Biochemist: The target is thioredoxin-dependent peroxiredoxin: MTDTIQLPNQNFPATTGEVNLTEVPTEWLIVYFYPKDSTPGCTTQAVGFSCLKDQFDALQTTIIGVSRDSVKAHQNFTEKQALTINLISDKEEVLCKHFDVIKEKNMYGKKVMGIERSTFIFHNGKLVKEYRKVKAAGHAEQVLEDLKALQA

The starting minibinder is: GPSYSSEERRRRLRARIRRLVERARRVIEELRRRGDLRRARRIERDLAAIEDYRDDQGPAQETEEALARQVEYLERLLQ

Structural biologist: All structures and outcomes here are computed predictions, untested by experiment.

Biochemist: The first round changes Y to F at binder position 53, in helix 2, where the tyrosine rests against target M107 and Y108. Is the variant expected to keep, gain or lose binding?

Structural biologist: Likely to lose a great deal, and no reliable complex emerges. Only the hydroxyl is removed, so it may matter, although the contacts show no hydrogen bond for it. The starting design remains the parent.

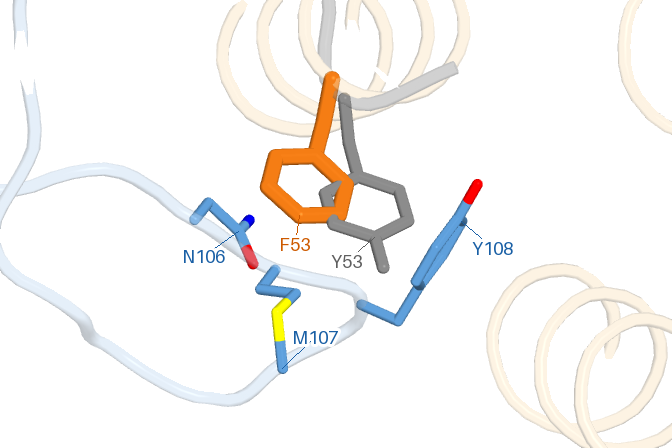
Y to F at position 53, with the old side chain gray, the new one orange and target N106, M107 and Y108 blue. Throughout, dashed lines are the polar contacts of just the one model drawn; the text goes by what most predictions agree on, which may be fewer bonds.

Biochemist: Binder D55, in helix 2, hydrogen-bonds through backbone atoms with target T39 and G41, and lies against G41. True or false: D to H at position 55 weakens predicted binding.

Structural biologist: True, and severely. The binder has no convincing placement, perhaps because the bulkier ring disturbs that close backbone approach.

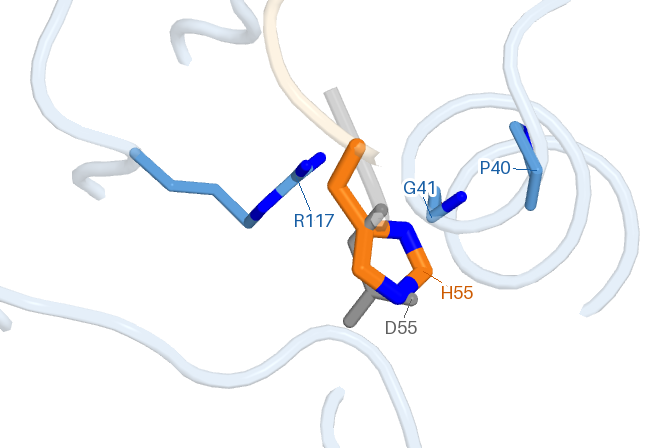
D to H at position 55, overlaid on the parent's pose, with target P40, G41 and R117.

Biochemist: Is V to K at position 21, a helix 1 site with no lasting target contact, predicted to harm or help the complex?

Structural biologist: To harm it, leaving the docking uncertain. Contacts don't explain this, but a charge replacing a hydrophobic side chain might unsettle the binder's fold.

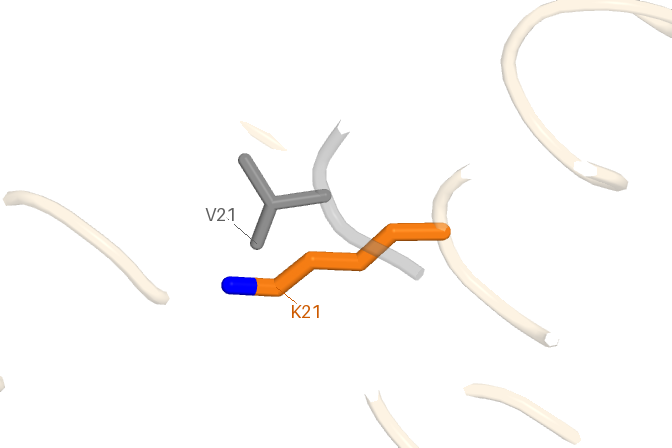
V to K at position 21, with no target residue near enough to show.

Biochemist: Binder A48, in helix 2, also lacks a steady partner. Is A to D at position 48 expected to enhance or reduce affinity?

Structural biologist: Expected to reduce it. No clear binding mode appears, and no original contact accounts for the loss.

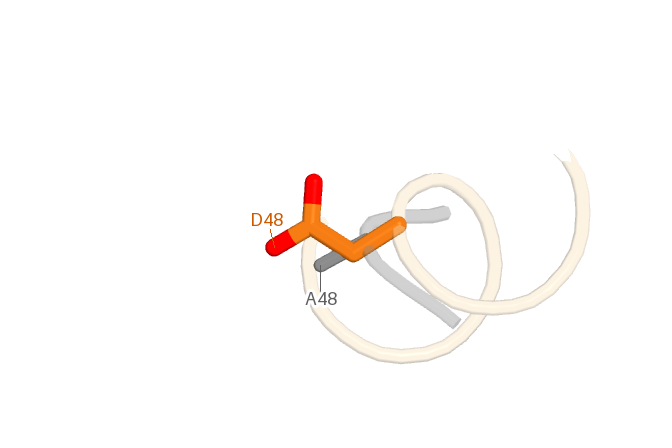
A to D at position 48, with no target residue within drawing range.

Biochemist: D to E at position 46 lengthens a helix 2 residue that grazes target N106. Should binding hold, rise or fall?

Structural biologist: It is likely to fall. The charge is unchanged, and without a trustworthy complex the cause is unclear.

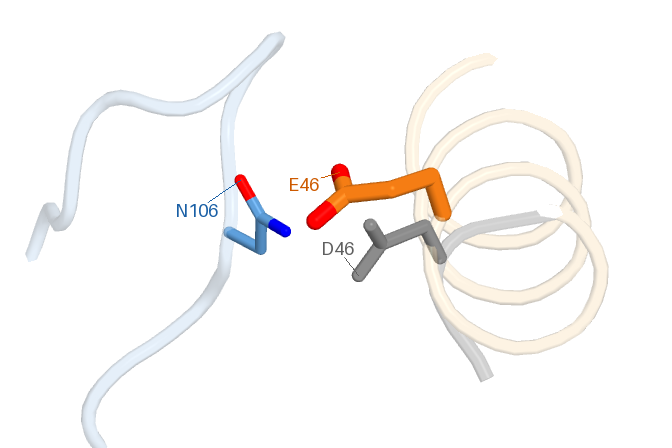
D to E at position 46, beside target N106.

Biochemist: This round combines A to P at position 48, Y to F at position 53 and G to D at position 58. Binder A48 has no steady partner, Y53 meets target M107 and Y108, and loop residue G58 brushes target T39 and P40. True or false: predicted binding weakens.

Structural biologist: True, it weakens, and the placement is unreliable. Proline may distort helix 2, and F53 fares badly alone, but the blame cannot be divided here.

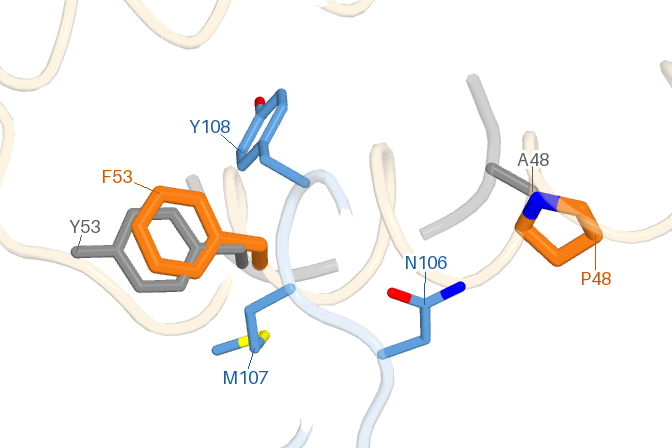
Y to F at position 53 and A to P at position 48, with target N106, M107 and Y108.

Biochemist: Binder R54, in helix 2, only skims target P40 and Y108. Is R to Q at position 54 modelled as harmful or helpful?

Structural biologist: Very harmful, with no dependable docking. Such faint contacts hardly explain it, though the arginine's charge or reach may support the binder's own structure.

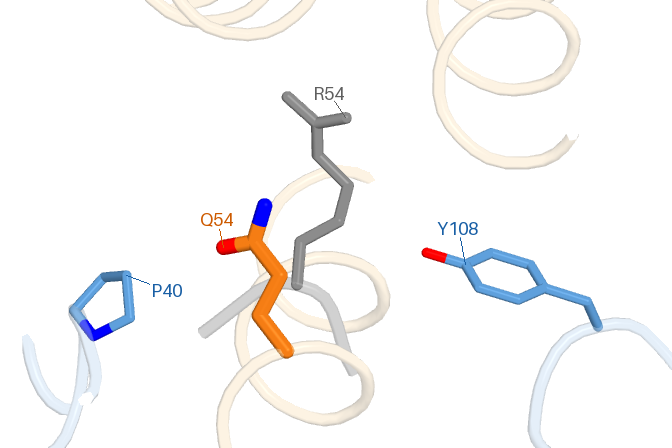
R to Q at position 54, with target P40 and Y108.

Biochemist: Is Q to E at position 61, a loop site lightly touching target K36, expected to raise or lower affinity?

Structural biologist: Expected to lower it. An acid near lysine sounds attractive, but the complex is too uncertain to show a pairing or explain the loss.

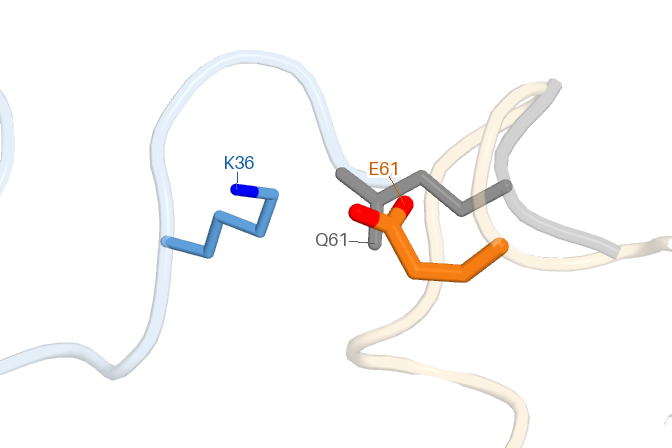
Q to E at position 61, beside target K36.

Biochemist: Binder I50, in helix 2, leans on target Y108. Is I to V at position 50 likely to keep, gain or lose binding?

Structural biologist: Likely to lose heavily, with no settled placement. Valine is one carbon smaller and may leave a gap against Y108 or between the binder's helices.

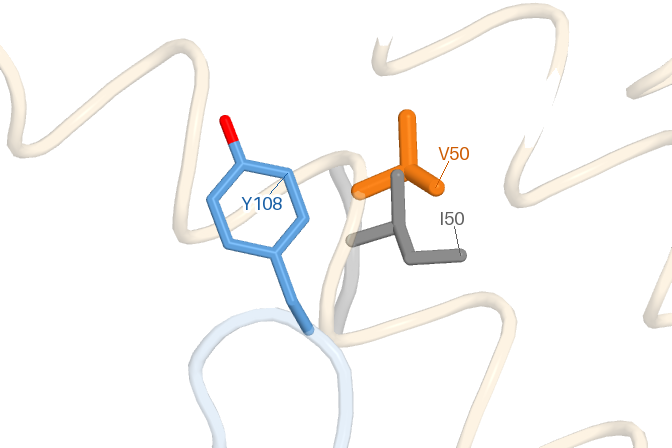
I to V at position 50, beside target Y108.

Biochemist: Still on the starting design come A to D at position 48, Q to T at position 57 and G to D at position 58. Binder A48 lacks a steady contact, while both loop residues graze target T39 and P40. True or false: predicted binding gets weaker.

Structural biologist: False, it is predicted to strengthen, and this becomes the parent. Binder D48 brushes target K135, T57 skims T39 and P40, and D58 skims T39. Target Y108 gains packing from binder R69 but loses it from I50 and L74. No single substitution earns the credit, and since D48 alone is unfavorable, context probably matters.

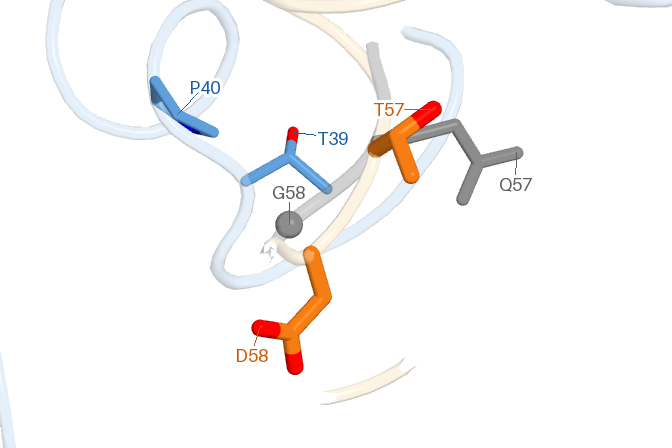
Q to T at position 57 and G to D at position 58, with target T39 and P40.

Biochemist: Next are D to W at position 52, R to F at position 69 and Y to T at position 73. Binder D52 forms a salt bridge with target K135. In helix 3, R69 meets target Y108, while Y73 lies against Y108 and G109 and hydrogen-bonds to N106. Is the set predicted to harm or help?

Structural biologist: To harm greatly, leaving no credible complex. Losing the salt bridge or the tyrosine's packing could be responsible, but the effects are not separated.

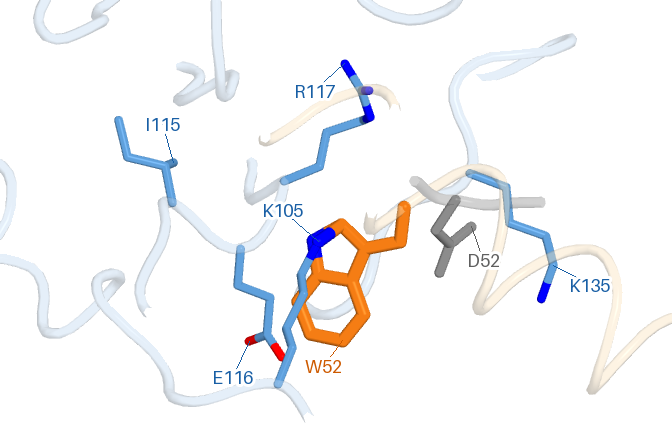
D to W at position 52, with target K105, I115, E116, R117 and K135.

Biochemist: Q to E at position 61 returns on this parent, where the glutamine still grazes target K36. Is it expected to enhance or reduce affinity?

Structural biologist: Expected to do neither, so the parent keeps Q61. The glutamate does form a salt bridge with K36, but the cost of shedding water may cancel the benefit.

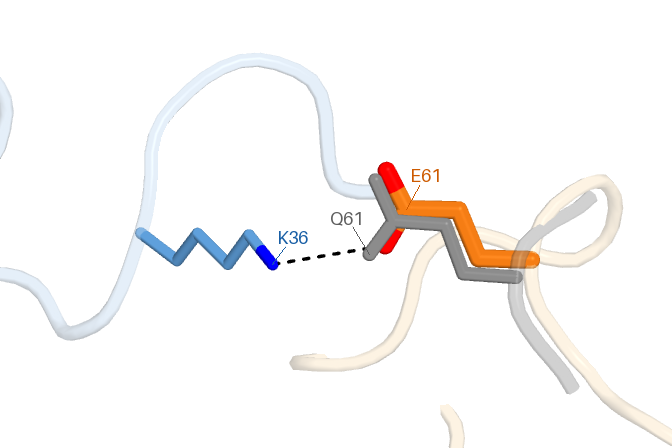
Q to E at position 61, with target K36.

Biochemist: Binder R54 now just brushes target P40. With R to L at position 54, should binding hold, rise or fall?

Structural biologist: It is likely to fall sharply, and the docking is unresolved. Both polar glutamine and hydrophobic leucine fare poorly, suggesting a role for arginine that its target contacts don't reveal.

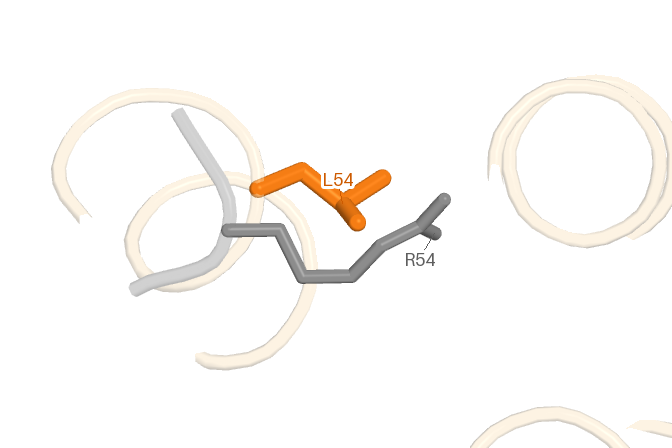
R to L at position 54, with no target residue close enough to draw.

Biochemist: Binder R69 sits against target Y108. True or false: R to Y at position 69 weakens predicted binding.

Structural biologist: False, modelled binding strengthens, and the substitution is carried forward. Y69 packs against target Y108 and K110 and hydrogen-bonds to the Y108 backbone. Binder I50 and L74 regain Y108, and D48 forms a salt bridge with target K135. A neutral ring with a hydroxyl plausibly suits this spot better than a positive charge near K110.

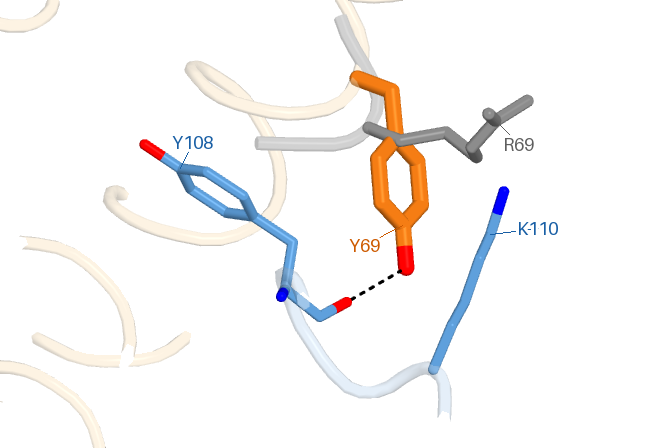
R to Y at position 69, with target Y108 and K110.

Biochemist: On this parent, binder D46 makes only glancing contact with target N106. Is D to E at position 46 predicted to be harmful or helpful here?

Structural biologist: Helpful, and it joins the parent. E46 hydrogen-bonds to N106, probably thanks to its extra reach. The same substitution hurts the starting design, so the benefit seems to depend on the intervening changes.

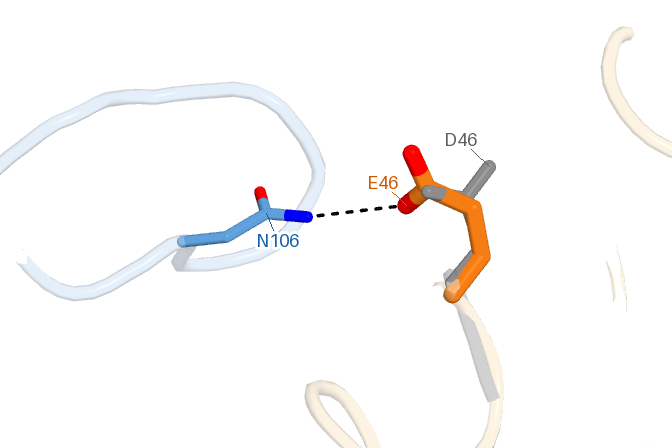
D to E at position 46, with target N106.

Biochemist: Now take D to E at position 52, D to L at position 56 and D to L at position 58. Binder D52 pairs with target K135, D56 rests on P35 and forms salt bridges with K105 and R117, and D58 grazes S38 and T39. Is the set expected to enhance or reduce affinity?

Structural biologist: Expected to reduce it greatly, with no reliable placement, so the parent stands. Leucine cannot replace the salt bridges of D56, a plausible cause, though the other substitutions may contribute.

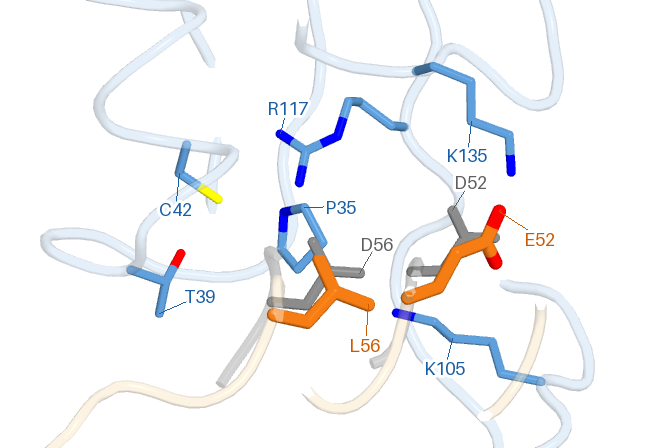
D to L at position 56 and D to E at position 52, overlaid on the parent's pose, with target P35, K105, R117 and K135 among those drawn.

Biochemist: Which design comes out best overall?

Structural biologist: The one carrying E46, D48, T57, D58 and Y69. It is predicted to be far better than the start, with a confidently modelled interface: GPSYSSEERRRRLRARIRRLVERARRVIEELRRRGDLRRARRIERELDAIEDYRDDTDPAQETEEALAYQVEYLERLLQ

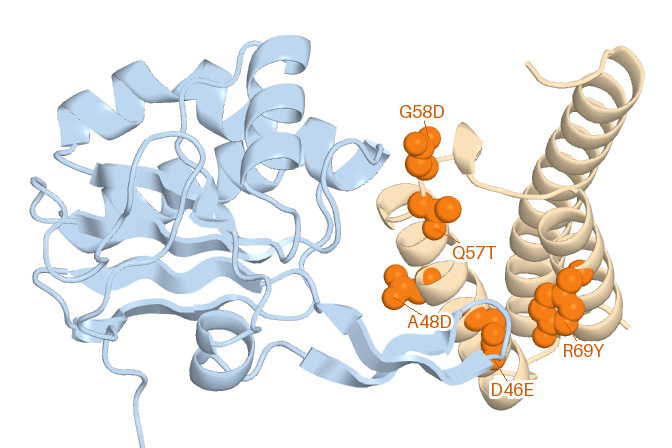
The whole final complex, with the target pale blue, the binder pale orange and side chains that differ from the start as orange spheres.

Biochemist: What does this target want from a binder?

Structural biologist: The predictions favor surrounding the target's Y108 loop with largely aromatic and hydrophobic side chains, here binder I50, Y53, Y69, Q70, Y73 and L74. Tyrosine suits positions 69 and 73, where it both packs and hydrogen-bonds to the loop's backbone.

They also favor acids along helix 2: D56 facing target K105 and R117, D48 and D52 facing K135, and E46 reaching N106, against which binder A49 also rests. Binder D55 sits close to target T39 and G41, with binder P59 against target P40.

They argue against trimming I50, removing the Y53 hydroxyl, putting histidine at 55 or lysine at 21, and replacing R54, despite its faint contacts. Combinations that strip the acid from 52 or 56 also fare badly. An added salt bridge at 61 brings no predicted gain, and E46 and D48 are favored only alongside other changes, so each substitution needs judging in the design that will carry it.